Mutating a minibinder against a Listeria RNA-binding protein

The target is an RNA-binding protein from Listeria, or possibly one domain of it. Its binding site lies mostly on strands and loops, where acidic side chains mingle with aromatic ones.

Target sequence: MIKVKSIHWLDEDAREADVVLTDGEYNVVCFSHPCEFTLNGVYNEIIYCFDPFDIFKLNQAEYSMEKPNDNQELSILKGKLIDVTDSIIQIGEFRIDISEGDISQDIHEGDFVELKVHRIDTE

Starting binder, 63 residues: RRSEAYRRLEDVALKVFRAVRKGEPVTEELKEELEEARKKAKGYMARKLFEQAARAYRESEAQ

Here is the predicted structure of the unmutated complex.
């Protein structure tokens, strides 16, 4: 079950917020606009990578959501491609749309991938 | 629902980022689209996105 762990308003008039979503194992910061989430609310949708890049196949099963530096906006994601048609990867309970990126044709359903992204958005 | 103006800015910025990554020139038409989209979209993240896209093509042209 994915829940809203925290909400940080970036611009209340514009309804822009960073929302931290958690499944108990992973925490992900997502941009939300307009943000209508409430603390401890349940999140039942997928999340979306905005302009993911450097997408490549891994040689082993690996799951992670990492920021290499707290001062960088970059996230590095590693997870399983569970839907090649809709370009969905899974990390924990998160289903993540990476369709805006270039996915090599040698990457198939069930493969593990690594990618980089500067912003992940809520539904 | 995310506004049409905001979504337009995102679409134009994405086109800029893709062109830069491919080593393709960012056309004057695309730069004008970016400027027009910025004028209509409001918010901190909208301004940040515009600045990122503008920096991307300026740096690519300085190469």
């Amino acid at each position: 079950m994915i829940k809203v762990k925290s909400i940080h308003w970036l611009d209340e008039d514009a309804r822009e917020a960073d929302v931290v979503l958690t499944d108990g194992e992973y925490n992900v910061v997502c941009f939300s606009h307009p943000c209508e989430f409430t603390l401890n609310g349940v999140y039942n949708e997928i999340i979306y990578c905005f302009d993911p890049f450097d997408i490549f196949k891994l040689n082993q099963a690996e799951y992670s959501m990492e920021k290499p530096n707290d001062n960088q906006e970059l996230s590095i994601l590693k997870g399983k491609l569970i839907d090649v048609t809709d370009s969905i990867i899974q990390i924990g309970e998160f289903r993540i749309d990476i369709s805006e990126g270039d996915i090599s044709q040698d990457i198939h359903e069930g493969d593990f991938v690594e990618l980089k992204v500067h912003r992940i958005d809520t539904e | 629902r995310r506004s049409e103006a905001y979504r337009r800015l995102e679409d134009v910025a994405l086109k800029v980022f893709r062109a830069v990554r491919k080593g393709e020139p960012v056309t004057e038409e695309l730069k004008e689209e970016l400027e027009e989209a910025r004028k209509k979209a409001k918010g901190y993240m909208a301004r940040k996105l515009f600045e990122q896209a503008a920096r991307a093509y300026r740096e690519s042209e300085a190469q």

The binder's first helix runs past target Phe31, His33, Arg119, Phe50 and Asp51, while the start of its third helix meets target Leu10 and Glu16. All structures and effects described here come from comparing computed predictions, not from measurement. Each mutant is made from and judged against the working design, the best so far, and its mutations are kept only if it does better.

The first mutant is R2T+L14H+G43Y. Binder Arg2 contacts target His33 and pairs with Asp121, binder Leu14 rests on target Asp51, and Gly43, in the loop before helix 3, grazes target Asp11, Ala14 and Glu16. The takeaway is that predicted binding deteriorates. The mutant cannot be placed reliably on the target, so its contacts offer no explanation.

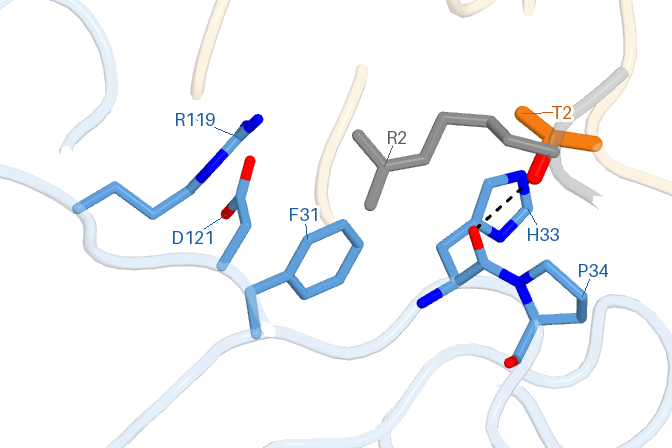
R2T beside target Phe31, His33, Arg119 and Asp121, with the old side chain gray, the new one orange and target residues blue. Each close-up shows one of several predicted models, with close polar atoms joined by dashes; the discussion ignores those that don't recur across predictions.

In Y6F+G43T+F50I, the same glycine changes along with binder Tyr6, which lies against target Phe31 and His33 and hydrogen-bonds to Glu16. The binder's own Phe50, in helix 3, has no steady partner. With these mutations, the binder is predicted to hold the target far more firmly, and this becomes the working design. Phe6 keeps the aromatic packing, while Thr43 settles against target Ala14 and Glu16 and hydrogen-bonds to the latter. Binder Met45 also gains packing on target Arg119. Glu16 may be better served by a hydroxyl from the loop than from helix 1, although this mutant alone cannot assign credit.

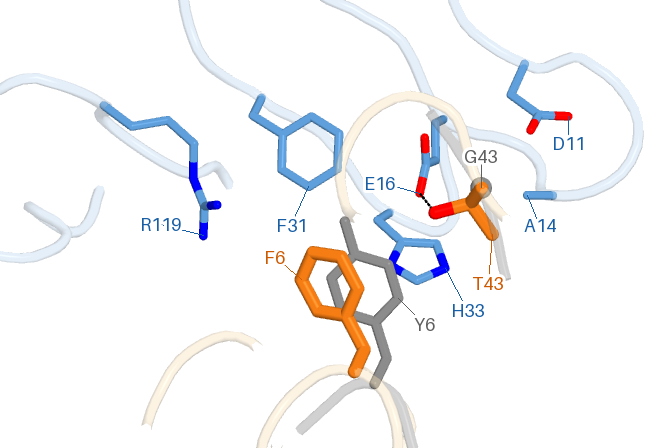
Y6F+G43T with target Ala14, Glu16, Phe31 and His33.

T43G removes just that threonine side chain from beside target Ala14 and Glu16. Upon this reversion, the complex is expected to form less readily. The hydrogen bond and packing disappear, and binder Phe6 and Tyr44 lose contacts too. Threonine therefore contributes in its own right, probably by steadying the loop with a small, hydrogen-bonding side chain.

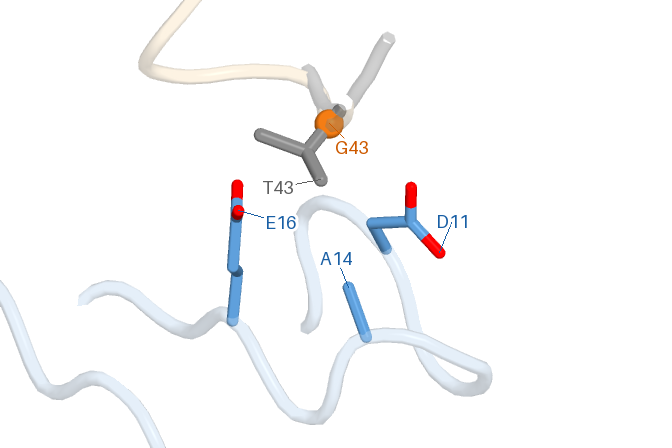
T43G with target Asp11, Ala14 and Glu16.

A46K puts a positive charge in helix 3, where alanine only brushes target Glu16. Carrying it, the binder is impaired in predicted binding. The lysine forms no salt bridge, and binder Thr43 loses its packing on Glu16, though binder Arg18 gains a bridge to target Asp51. A nearby acid is apparently not enough to make a lysine useful.

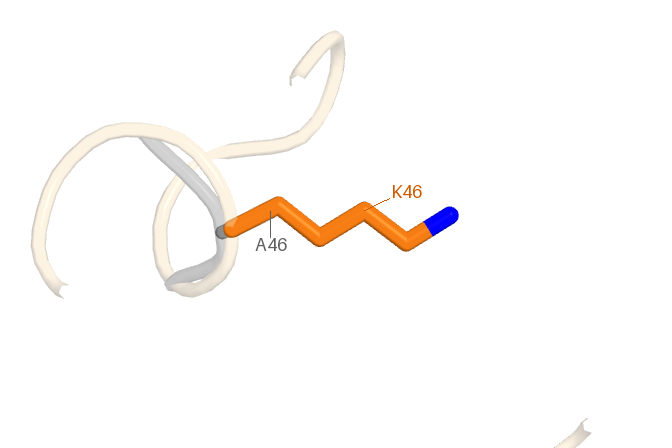
A46K, with no target residue close enough to be drawn.

L14A shortens a helix 1 side chain that now lies against target Phe50 and Asp51. Modelled association is favored over that of the working design, and the mutation is kept. Alanine retains both contacts, and binder Arg18, one turn along, forms a salt bridge with Asp51. Less hydrophobic bulk may leave this carboxylate more accessible to charged partners.

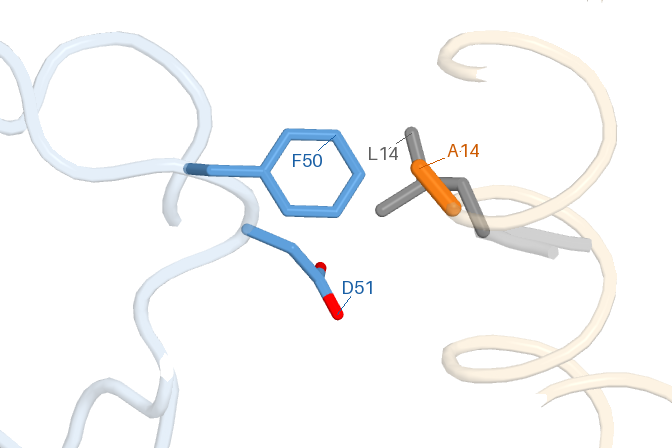
L14A with target Phe50 and Asp51.

F6Y+R21M+T43K alters binder Phe6, on target His33; Thr43, on target Ala14 and Glu16; and Arg21 of helix 1, which pairs with target Asp51 and leans on Phe53. Predicted binding is greatly diminished, and no dependable pose emerges. Losing both a salt bridge and the threonine hydroxyl is a plausible cause.

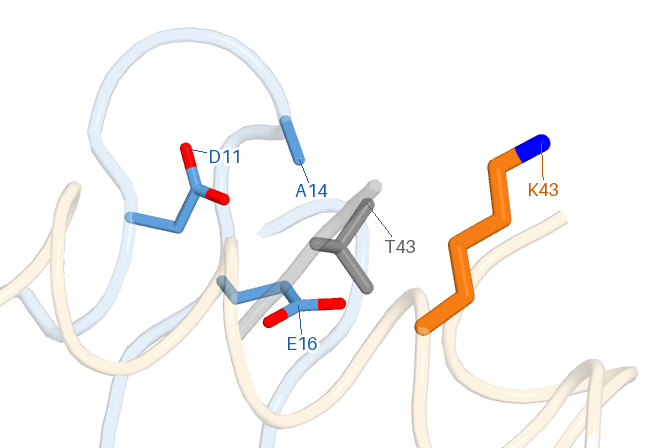
T43K, laid onto the earlier design's pose, with target Asp11, Ala14 and Glu16.

R1A+R2F+F17I replaces binder Arg1, which skims target Pro34; Arg2, paired with target Asp121; and Phe17, which covers target Asp51. Here predicted binding deteriorates sharply. Neither terminal residue holds a steady contact, Ile17 hardly reaches Asp51, and binder Ala14 loses its packing. New contacts from binder Arg18 and Lys22 seem unable to make up for these losses.

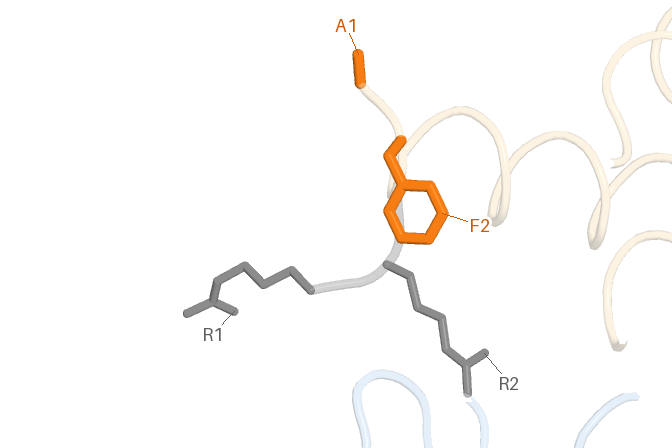
R1A+R2F, with the old binder laid onto the new pose and no target residue near enough to draw.

R2F+T43R+M45H changes the partners of target Asp121 and Glu16 again. It also replaces binder Met45, whose side chain lies across target Phe31 and Arg119 while its backbone bonds to Glu16. The binder is expected to hold the target far less firmly. Its placement is uncertain, but three side chains with established contacts may be too much to lose at once.

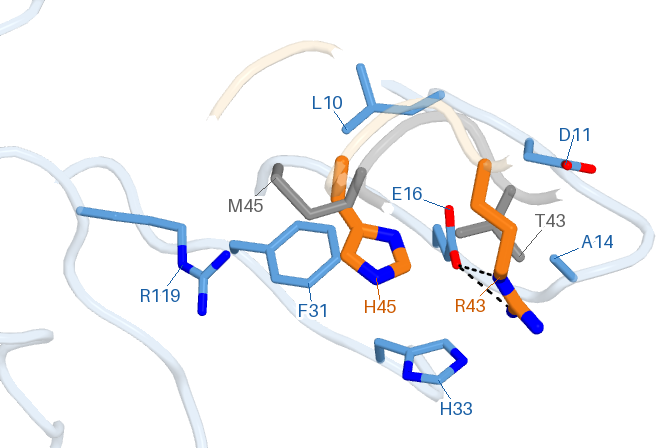
T43R+M45H with target Ala14, Glu16, Phe31 and Arg119.

M45N changes only the methionine on target Phe31 and Arg119. Upon this mutation, the modelled complex forms less readily. Asparagine adds a hydrogen bond to target Glu16 and touches Leu10, but leaves Arg119, and binder Tyr44 loses its own contacts with Leu10 and Glu16. The short polar group seems to gain partners at its neighbor's expense.

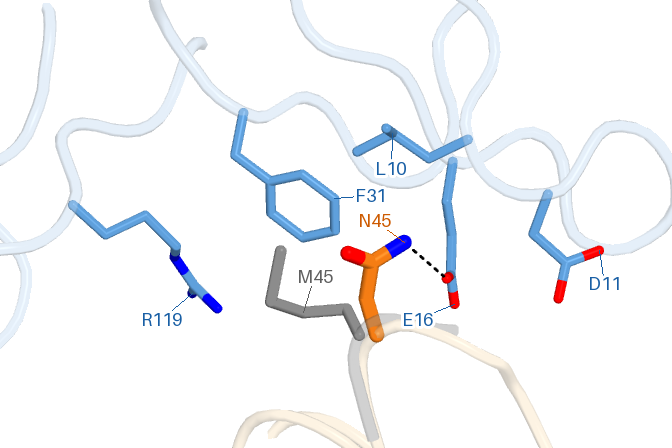
M45N with target Leu10, Glu16, Phe31 and Arg119.

F17L+Y44N+L49P affects binder Phe17, on target Asp51; Leu49, on target Phe50; and Tyr44, which rests on target Leu10 and bonds through its backbone to Asp11 and Glu16. Carrying these mutations, the binder is severely impaired in predicted binding. There is no reliable pose to inspect, but proline lacks an amide hydrogen and may distort helix 3.

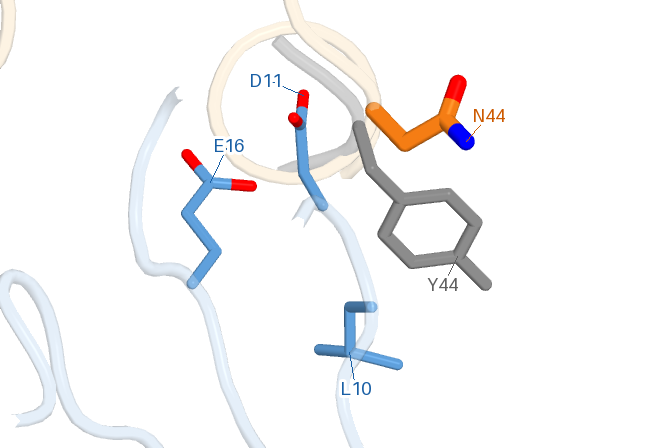
Y44N, laid onto the earlier design's pose, with target Leu10, Asp11 and Glu16.

R2F+A14K+R21F exchanges the arginines paired with target Asp121 and Asp51 and enlarges the alanine against target Phe50 and Asp51. Computed association is strongly disfavored relative to the working design. Lys14 reaches target Glu100, Phe21 still touches target Phe53, and Phe2 moves to target Ala14. One new salt bridge apparently cannot replace the original pairings.

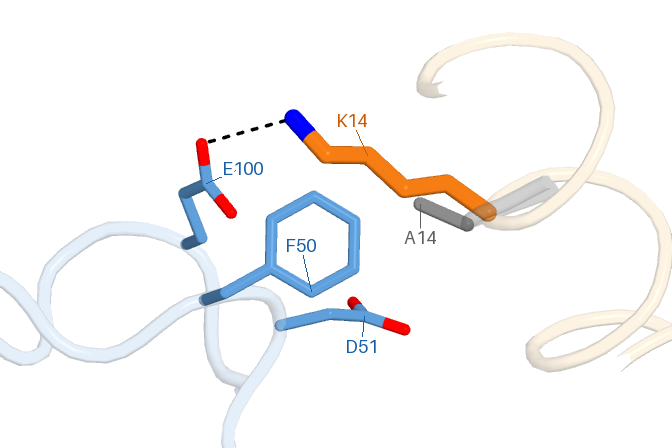
A14K with target Phe50, Asp51 and Glu100.

R1K+A14G+R18A combines a conservative swap near target Pro34 with the trimming of binder Ala14 and Arg18, both partners of target Asp51. Predicted binding is diminished. Lys1 behaves much as arginine does, but Gly14 and Ala18 make no lasting contact. Those losses probably matter, and glycine may also loosen the helix.

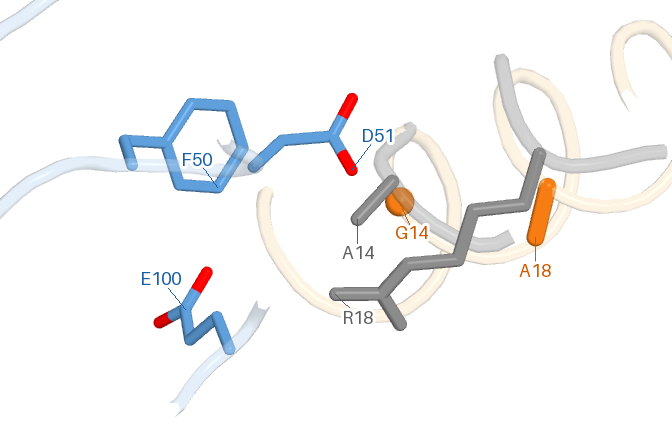
A14G+R18A with target Phe50, Asp51 and Glu100.

R1Y+F6W+Y44N changes the binder residues near target Pro34, His33 and Leu10, respectively. The result is a steep deterioration in predicted binding. Tyr1 remains peripheral and Trp6 lies on target Phe31 and His33. Asn44 trades packing on Leu10 for a bond to its backbone, while binder Met45 leaves target Arg119 and binder Leu49 leaves target Phe50. This suggests that helix 3 sits differently, though no single mutation can be blamed.

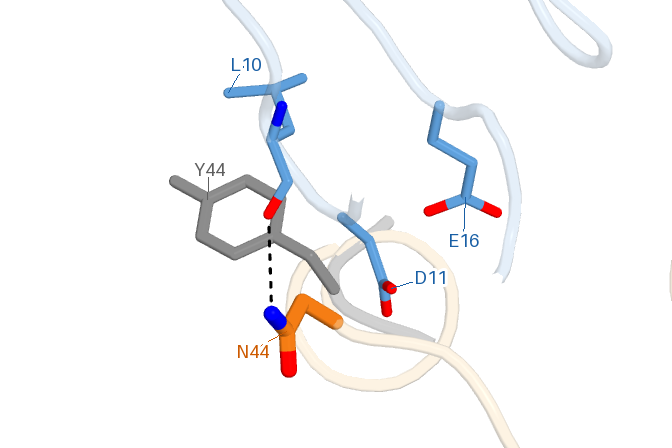
Y44N with target Leu10, Asp11 and Glu16.

R1S+R2K+A46M replaces the arginine paired with target Asp121 and two marginal residues, near target Pro34 and Glu16. With these mutations, the binder is predicted to hold the target more firmly, and all three enter the working design. Lys2 preserves the salt bridge, Ser1 only grazes the surface, and Met46 has no steady partner. The contacts do not explain the gain.

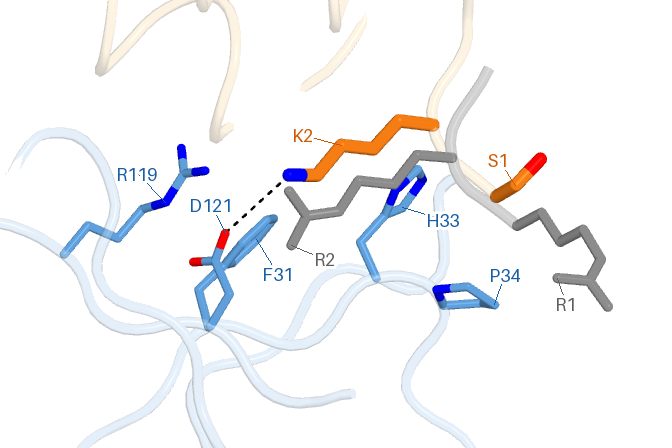
R1S+R2K with target His33, Pro34, Arg119 and Asp121.

R21Q neutralizes the binder arginine that engages target Asp51 and Phe53. Upon this mutation, the complex is expected to form far less readily. Glutamine still lies on Phe53 and finds a hydrogen bond to target Asp54, but the salt bridge is gone. Because this is the only mutation, it points strongly to the value of positive charge here.

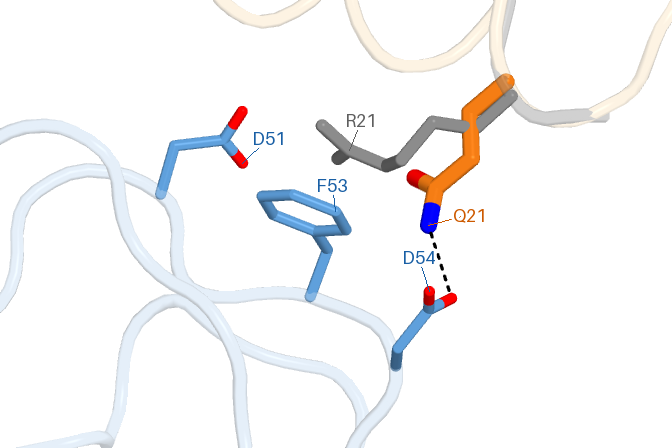
R21Q with target Asp51, Phe53 and Asp54.

K2N+E10Q+M45Y alters binder Lys2, paired with target Asp121; Glu10, which pairs with target Arg119 and touches Phe50; and Met45, on target Phe31 and Arg119. Carrying these, the binder is greatly impaired in modelled binding. Asn2 disengages, while Gln10 and Tyr45 keep their packing and hydrogen-bond to Arg119. Binder Tyr44 and Leu49 also lose contacts. Neutral hydrogen bonds again appear to be poor substitutes for charge pairs.

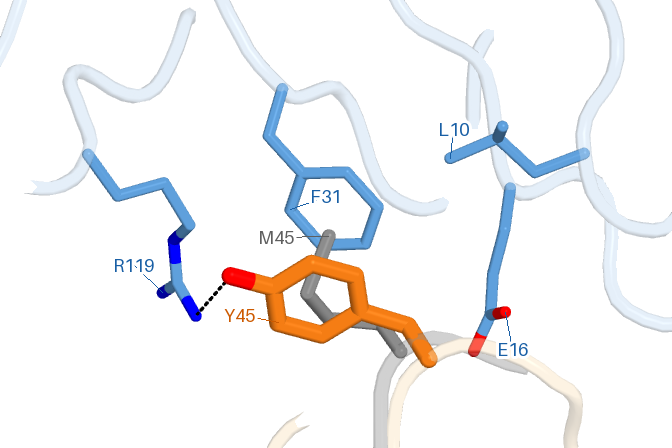
M45Y with target Leu10, Glu16, Phe31 and Arg119.

K2Y+A14Y+K42M changes the partner of target Asp121, the alanine on target Asp51, and a loop lysine that brushes target Asp11. Predicted association is heavily disfavored, with no trustworthy pose. Tyrosine cannot maintain the salt bridge at position 2 and may be too bulky at position 14.

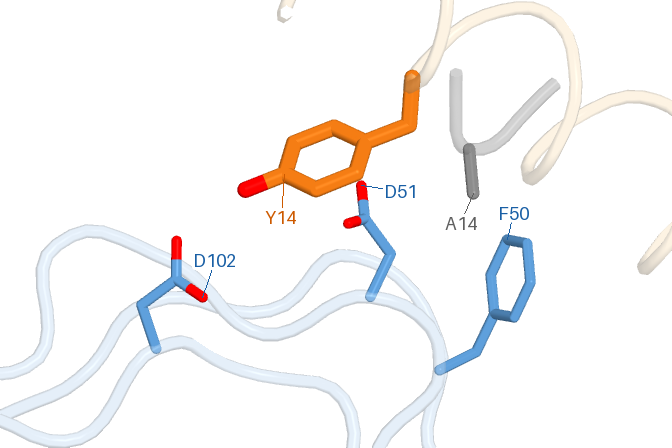
A14Y, laid onto the earlier design's pose, with target Phe50, Asp51 and Asp102.

E10A+T43H+Y44L replaces the glutamate paired with target Arg119, the threonine bonded to target Glu16, and the tyrosine on target Leu10 and Asp11. Computed binding is much diminished. The binder cannot be positioned with confidence, perhaps because both helices and the loop lose support together.

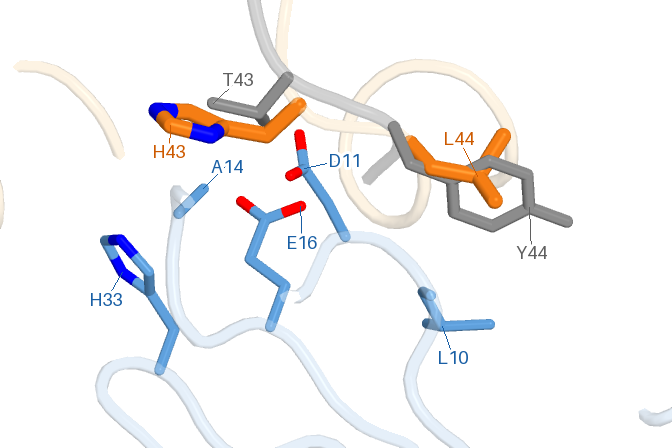
T43H+Y44L with target Leu10, Asp11, Ala14 and Glu16.

The best design overall carries R1S+R2K+Y6F+L14A+G43T+A46M+F50I and is predicted to bind far better than the starting binder, with a confidently modelled interface.

Final sequence: SKSEAFRRLEDVAAKVFRAVRKGEPVTEELKEELEEARKKAKTYMMRKLIEQAARAYRESEAQ

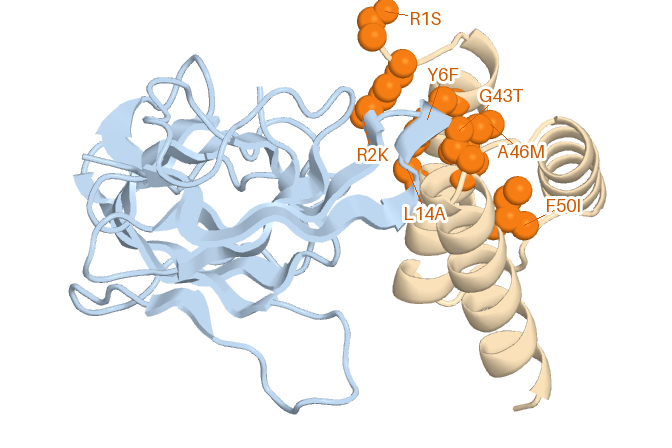
The final complex, with the target pale blue, the binder pale orange and side chains that differ from the start as orange spheres.

Against this target, the predictions favor matched charges around a closely fitted interface. Single mutations give the clearest guidance: arginine at binder position 21 for target Asp51, threonine at 43 for target Glu16, methionine at 45 across target Phe31 and Arg119, and a small alanine at 14. Combined mutations suggest, less certainly, a positive residue at 2 for target Asp121, glutamate at 10 for target Arg119, phenylalanine at 6 and 17, tyrosine at 44 on target Leu10, and leucine at 49 on target Phe50. The predictions disfavor neutralizing these salt bridges, placing either bulk or glycine at 14 or 43, and adding lysine at 46. They also warn against accepting a new hydrogen bond at the cost of established packing at the start of helix 3.